# Tuning a minibinder against a bacterial nucleotidyltransferase

The target is a bacterial nucleotidyltransferase.

Target sequence: MHAPTPDFYSILEIFSKYKVDFIIVGGVCGVLHGAPVTTFDLDIVHSRAEENLARLLPALKKLEAYYRGRQSQRLKPKLDDLSSPGHHLLMTRFGPLDLLGTIGAGEGYPNLLEQSDEIEIEKMRLRVLTLEKLIEVKEKLGSEKDKAVLPILRQTLLEKGKKRGRDRK

Starting minibinder sequence: GVRALYERALTILDKVRAGGMDFEILDETVAAIRDVKKVPDPKLKSMMFKVLSALLDYDPDDPDEAQKLEDTFEEVLANI

Modelled complex:
């Protein structure tokens, strides 16, 4: 059976209803900044504060989340695992979801909060990593996929700078 | 104190048994978890976090989960 097209909006809506603290990163972050890139999963950095994990766990249950690639085992994320700095590659009823405890040089939610923007999508207030920081993180990772998108992200950043300059003049 | 936090957890348990985990009960559970952070004794802090976290996994329609939750509350009570 062919998997349905991911529905990132439904994932974000559930996280918003449960008041989960997170920052959108990765491909969706690029798209939200206007980059013409294709992405197949939702990547977020979640807050590992105990009170946030207490909200995140029921939200993940509502999403029917389980770890991808675990040999037909549908292992569910546990609170203790979500407190770690590691990465959780999950499948949900609305598509793939990656929970990242840290990114880049080991930076977590408190470190990244100052390098994020608040945006509004369909009445949801969401935090998204700045385009500058997204580029920095992808430069450090050095993967082939990351390297392939960097020119697009850099061009997107340049175009935003030109637009901002004109608006201020 | 720790006993006051334990009694809050029992109140939350009664609410969850009566109608499941809604957003209001979730907010109450999260507030209790925030207050557990203020417990100075690391053993008691860990035990109170354990009981409050177990409420998040509770399914009133699953007798194994109900028993696990009761066992968790009893274990904590014996140590506070």
């Amino acid at each position: 059976m062919h998997a349905p097209t991911p529905d990132f909006y439904s994932i974000l809506e559930i996280f918003s209803k449960y008041k989960v603290d997170f920052i959108i990163v990765g491909g969706v972050c690029g798209v939200l900044h206007g980059a013409p890139v294709t992405t197949f999963d939702l990547d977020i950095v979640h807050s590992r504060a105990e009170e946030n994990l207490a909200r995140l766990l029921p939200a993940l249950k509502k999403l029917e989340a389980y770890y991808r690639g675990r040999q037909s085992q549908r292992l569910k994320p546990k609170l203790d695992d979500l407190s770690s700095p590691g990465h959780h590659l999950l499948m949900t009823r609305f598509g793939p979801l990656d929970l990242l405890g840290t990114i880049g040089a080991g930076e977590g939610y408190p470190n990244l909060l100052e390098q994020s923007d608040e945006i509004e999508i369909e009445k949801m207030r969401l935090r998204v990593l700045t385009l500058e920081k997204l580029i920095e993180v992808k430069e450090k990772l050095g993967s082939e996929k990351d390297k392939a998108v960097l020119p697009i992200l850099r061009q997107t950043l340049l175009e935003k700078g030109k637009k901002r300059g004109r608006d201020r003049k | 104190g720790v006993r006051a936090l334990y009694e809050r957890a029992l109140t939350i348990l009664d609410k969850v048994r009566a109608g499941g985990m809604d957003f209001e009960i979730l907010d109450e559970t999260v507030a209790a978890i925030r207050d557990v952070k203020k417990v100075p004794d690391p053993k008691l802090k860990s035990m109170m976090f354990k009981v409050l976290s177990a409420l998040l996994d509770y399914d009133p329609d699953d007798p194994d989960e109900a028993q696990k939750l009761e066992d968790t509350f009893e274990e904590v009570l014996a140590n506070i």

Every structure and binding outcome here is computed by structure prediction rather than measured.

## 1. V30Y

Does V30Y, in the binder's second helix, sacrifice binding strength?

Result: Yes, much of the predicted strength is sacrificed.

V30 rests against E51 and R55 on a target helix. Although charged at their tips, these residues have hydrocarbon stems that can support a small nonpolar group. With tyrosine, no reliable binding pose emerges, perhaps because the ring is too bulky. The starting design remains the running best.

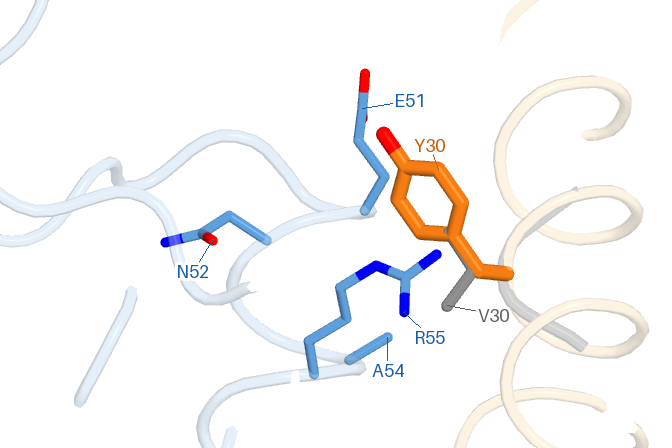
V30Y overlaid on the earlier pose, with the old side chain gray, the new one orange and target E51, N52, A54 and R55 blue. The close-ups each come from a single predicted structure, whose polar contacts are dashed; the text goes by what most predictions agree on, which may be fewer bonds.

## 2. F23E

Does binding rise after F23E, also in the second helix?

Result: No, predicted binding falls steeply.

The binder's F23 lies against target K17 and Y18, whose hydrocarbon stem and aromatic ring suit a phenyl group. Glutamate replaces that nonpolar surface with a charge, and the mutant cannot be placed with confidence. Any attraction to target K17 apparently fails to compensate.

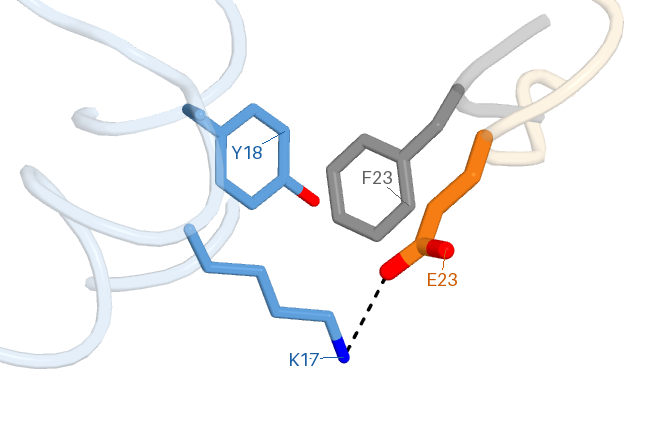
F23E beside target K17 and Y18.

## 3. V39I

The binder loop mutation V39I would impair recognition of the target. True?

Result: Not true; predicted recognition stays about steady.

Neither valine nor the larger isoleucine makes lasting contact with the target. Elsewhere, binder K37 loses its salt bridge to target E50, with little apparent cost. The mutation is not carried forward.

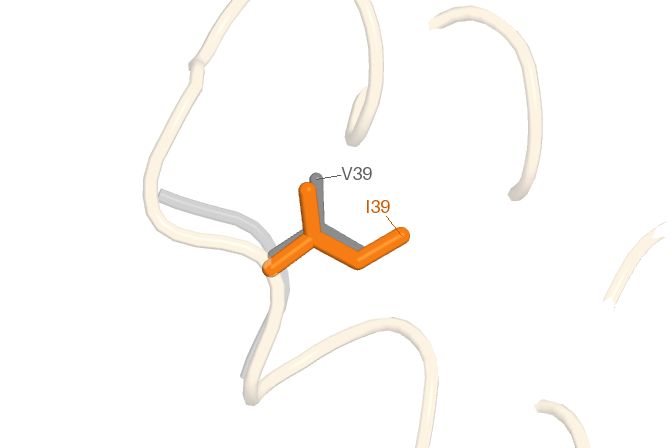
V39I, with no target residue near enough to draw.

## 4. F23N

If F23N were adopted, would it be worth keeping for binding purposes?

Result: No, modelled binding declines sharply with it.

The ring that meets target K17 and Y18 gives way to a short amide, and no convincing complex forms. Asparagine is neutral, so the problem it shares with glutamate is probably the loss of a broad hydrophobic surface.

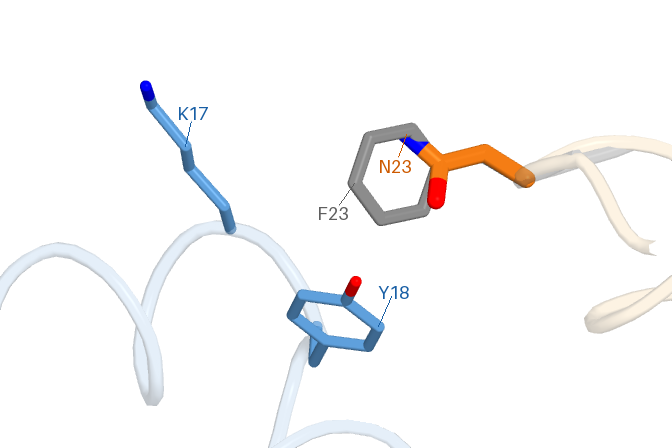
F23N overlaid on the earlier pose, beside target K17 and Y18.

## 5. V30Q

Does V30Q weaken or strengthen the binder's grip on the target?

Result: It greatly weakens the predicted grip.

Glutamine is slimmer and more flexible than tyrosine, yet it too leaves the binder's placement uncertain. This suggests that the surface of target E51 and R55 suits valine because it is both short and nonpolar.

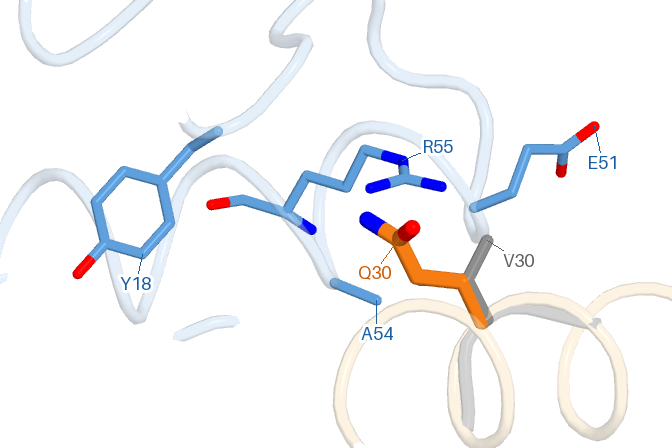
V30Q overlaid on the earlier pose, near target Y18, E51, A54 and R55.

## 6. S46A

Is S46A, in the binder's third helix, an upgrade?

Result: No, it is predicted to be more of a sidegrade.

Neither side chain consistently touches the target, but contacts shift elsewhere. Binder L26 reaches target R55 and binder L56 reaches target L79, while binder F49 leaves target E50. Binder D57 trades its salt bridge with target K61 for a backbone hydrogen bond. These changes seem to cancel, and the starting design stays the running best.

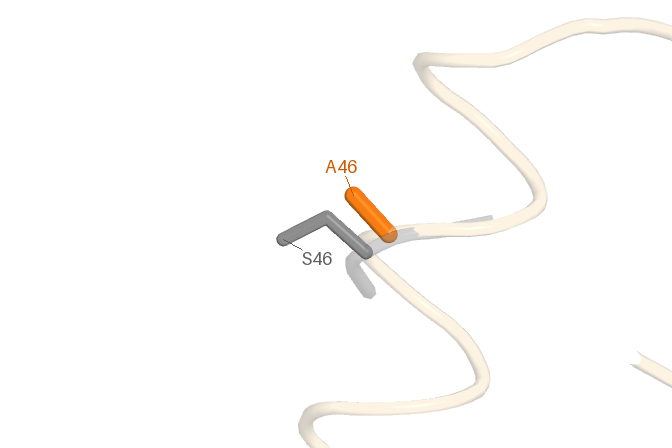
S46A, with no target residue close enough to show.

## 7. L26F and V30D

Do L26F and V30D, both in the second helix, sacrifice binding strength?

Result: Yes, the computed loss is large.

In the running best, L26 leans on target Y18, a helical turn from where V30 meets target E51 and R55. The mutant has no dependable pose. Aspartate may be repelled by target E51, or phenylalanine may crowd target Y18, but the pair does not separate these effects.

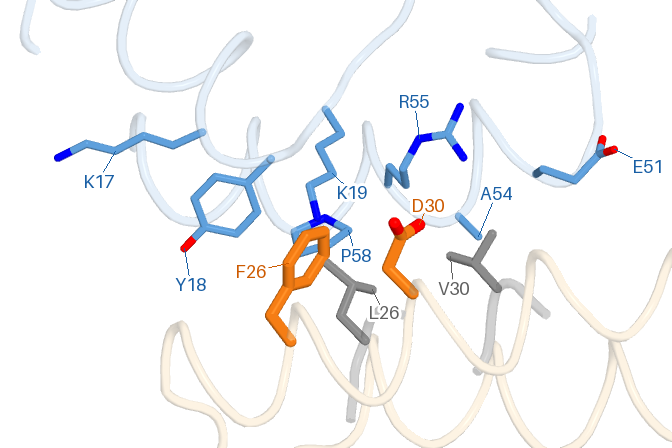
L26F and V30D among target residues including Y18, E51, A54 and R55.

## 8. V30E and K37T

Can you determine whether binding rises after V30E and K37T, in the second helix?

Result: No, it does not rise; predicted binding falls a long way.

Binder K37 ordinarily forms salt bridges with target E50 and E51. The mutant sits differently, with E30 hydrogen bonding to target T38, including its backbone, and T37 touching target P151 and I152. Removing a positive charge and adding a negative one plausibly makes the original acidic patch inhospitable.

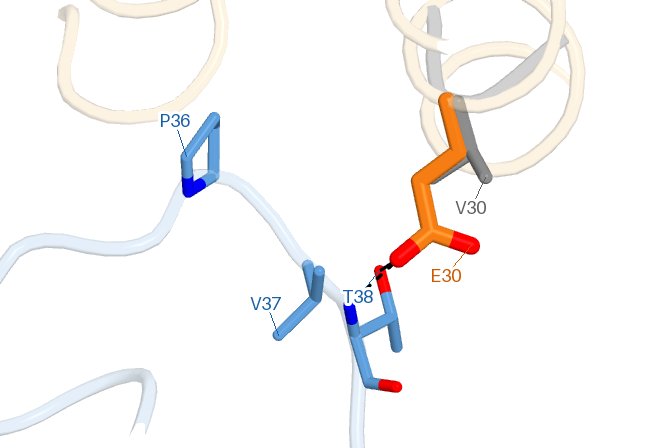
V30E near target P36, V37 and T38, with the old binder overlaid on the new pose.

## 9. L26F and D27N

Combining L26F and D27N in the second helix would impair recognition. True?

Result: True, recognition is predicted to be badly impaired.

Binder D27 forms a salt bridge with target R55, and asparagine keeps its shape but removes its charge. Phenylalanine enlarges the side chain facing target Y18. No trustworthy pose results, and either mutation could be responsible.

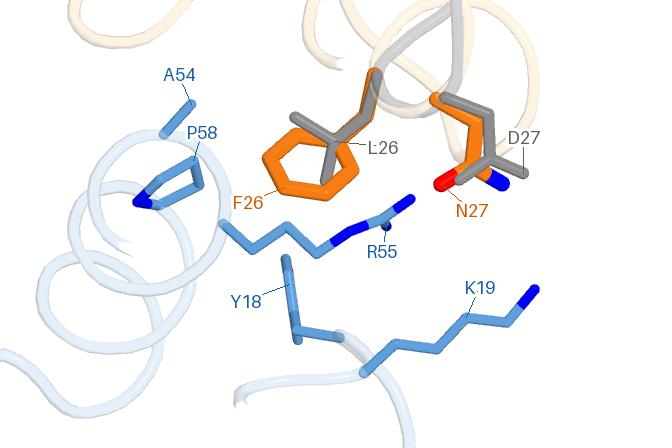
L26F and D27N overlaid on the earlier pose, near target Y18, K19, A54, R55 and P58.

## 10. I25T

Would I25T, in the second helix, be worth keeping for binding purposes?

Result: Yes, predicted binding improves with it.

Neither isoleucine nor the smaller, more polar threonine keeps contact with the target. Binder D57 swaps its salt bridge to target K61 for a backbone hydrogen bond, but that also happens with S46A, without benefit. The contacts therefore do not explain the gain. The I25T mutant becomes the running best.

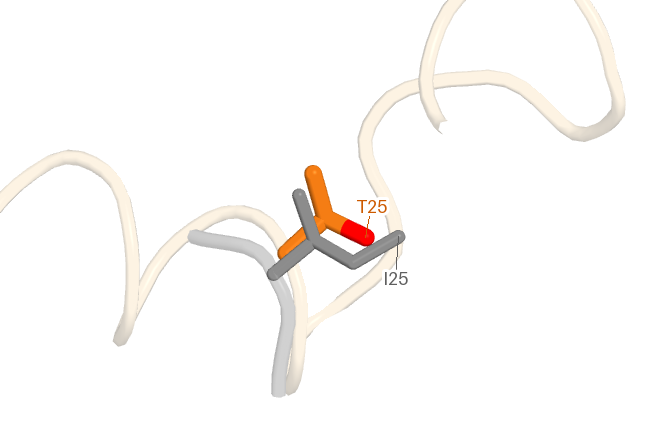
I25T, with no target residue within drawing range.

## 11. V30Y

With T25 now in the binder, does V30Y weaken or strengthen its grip?

Result: It weakens the modelled grip severely.

Valine still nestles against target E51 and R55 in the running best, and tyrosine again leaves the complex unresolved. The apparent need for a compact side chain survives the change at binder position 25.

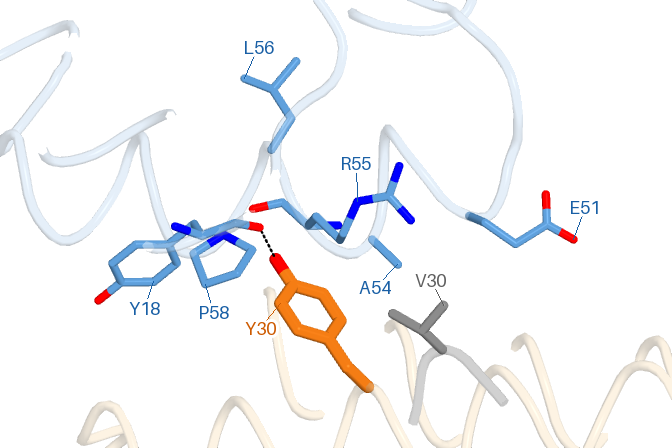
V30Y among target residues including Y18, E51, A54 and R55.

## 12. F23Y and L56Q

Is F23Y together with the third-helix mutation L56Q an upgrade?

Result: No, it is a major predicted downgrade.

Binder L56 sits against target A54 and P58, and its backbone hydrogen bonds to target K61. Glutamine brings a polar amide to that nonpolar patch, while tyrosine adds a hydroxyl to the ring facing target K17 and Y18. Either could be why the mutant finds no clear pose, so tyrosine alone at position 23 remains an open question.

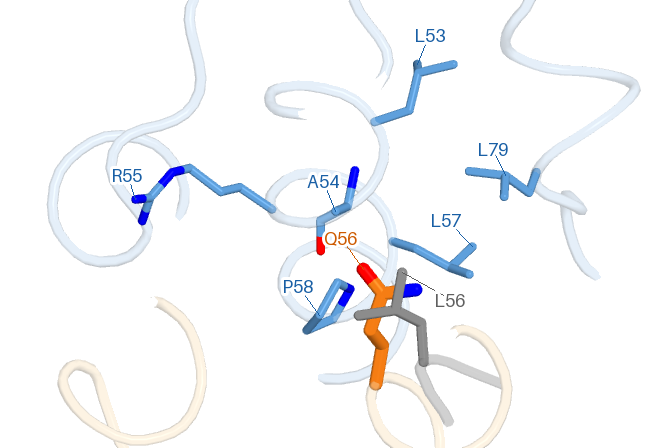
Binder L56Q among target residues including A54, L57, P58 and L79.

## 13. F23Q and K37Y

Do F23Q and K37Y sacrifice binding strength?

Result: Yes, expected strength drops heavily.

The pair removes both the ring lying on target K17 and Y18 and the charge pairing with target E50 and E51. With contacts toward both ends of its second helix altered, the binder has no assured placement. Both losses probably contribute.

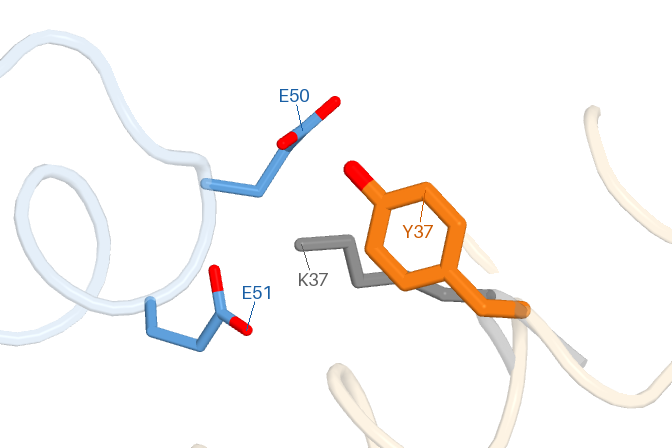
K37Y overlaid on the earlier pose, beside target E50 and E51.

## 14. K37F

Does binding rise after K37F alone?

Result: No, computed binding falls far below the running best.

Lysine bridges to target E50 and E51 while also lying against E51. Phenylalanine could supply contact surface but no charge, and it yields no reliable pose. This single mutation suggests that the positive charge matters, although the ring's shape may also fit poorly.

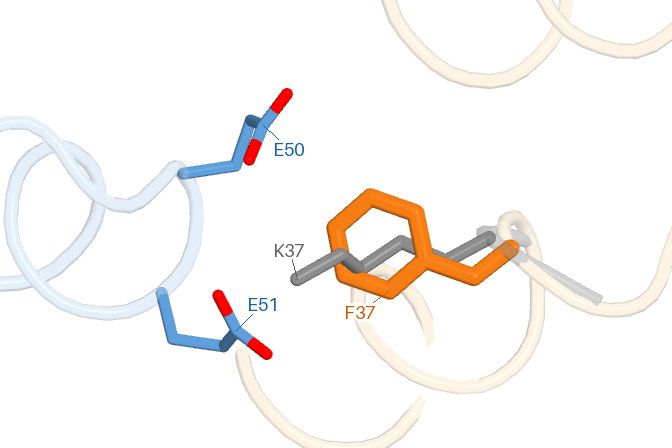
K37F overlaid on the earlier pose, beside target E50 and E51.

## 15. D57N and L69M

D57N in the third helix and L69M in the fourth would impair recognition. True?

Result: Not true; recognition is predicted to improve.

Binder D57 has a backbone hydrogen bond to target K61. N57 instead reaches a target loop, resting against K78 and hydrogen bonding to the backbone of neighboring L79. Unlike aspartate, its side chain can donate hydrogen bonds as well as accept them. Elsewhere, binder M21 meets target P58, binder L56 meets target L79, and binder E65 gains a salt bridge with target K78.

Binder position 69 makes no lasting target contact before or after, so D57N looks the likelier cause, but neither mutation is tested alone. Both join I25T in the running best.

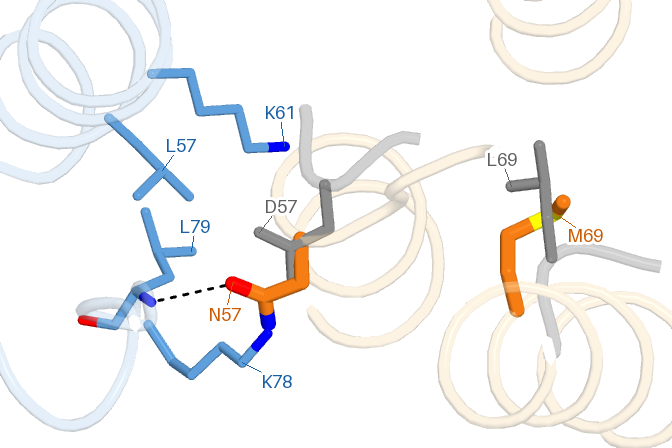
D57N and L69M, with target L57, K61, K78 and L79.

## 16. L26I

If L26I were adopted, would it be worth keeping?

Result: Yes, modelled binding improves with it.

Binder L26 touches target Y18 and R55. Isoleucine keeps both contacts and adds target P58. It is the same size as leucine but branches closer to the backbone, which may fit this surface more snugly. The mutation is carried forward.

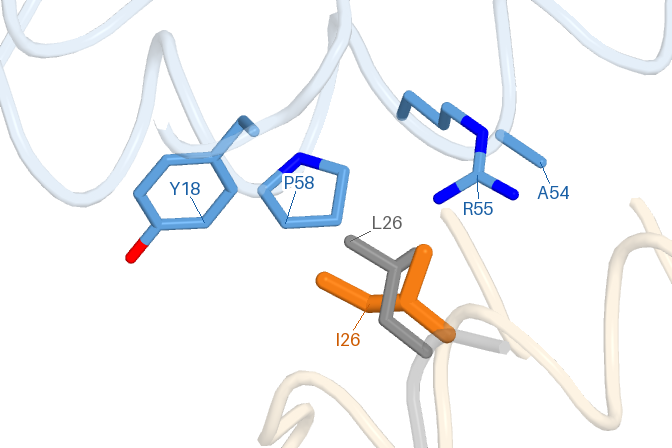
L26I beside target Y18, A54, R55 and P58.

## What this target wants from a binder

The best design overall carries I25T, L26I, D57N and L69M. It is predicted to bind far better than the starting design, with a confidently modelled interface.

Final sequence: GVRALYERALTILDKVRAGGMDFETIDETVAAIRDVKKVPDPKLKSMMFKVLSALLNYDPDDPDEAQKMEDTFEEVLANI

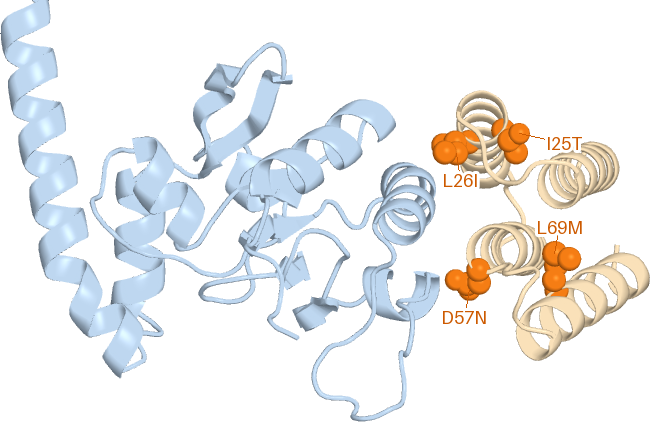
The whole final complex, with the target pale blue, the binder pale orange and side chains that differ from the start as orange spheres.

Along the binder's second helix, the predictions favor hydrophobic residues of the appropriate shape: aromatic F23 on target K17 and Y18, branched I26 on target Y18, R55 and P58, and compact V30 on target E51 and R55. Complementary charges accompany them, with binder K37 pairing with target E50 and E51, and binder D27 with target R55, though D27 is never mutated alone.

On the third and fourth helices, the favored design places nonpolar L56 against target A54 and L79, the amide of N57 by target K78 and L79, and acidic E65 opposite target K78. Threonine is also favored at binder position 25, for reasons the contacts do not reveal.

The predictions argue against replacing the binder's F23 ring with a smaller polar group, putting bulky or polar residues at position 30, or exchanging K37 for an aromatic residue. L26F, D27N and L56Q deserve caution too, although each fares poorly only in a pair and is untested on its own.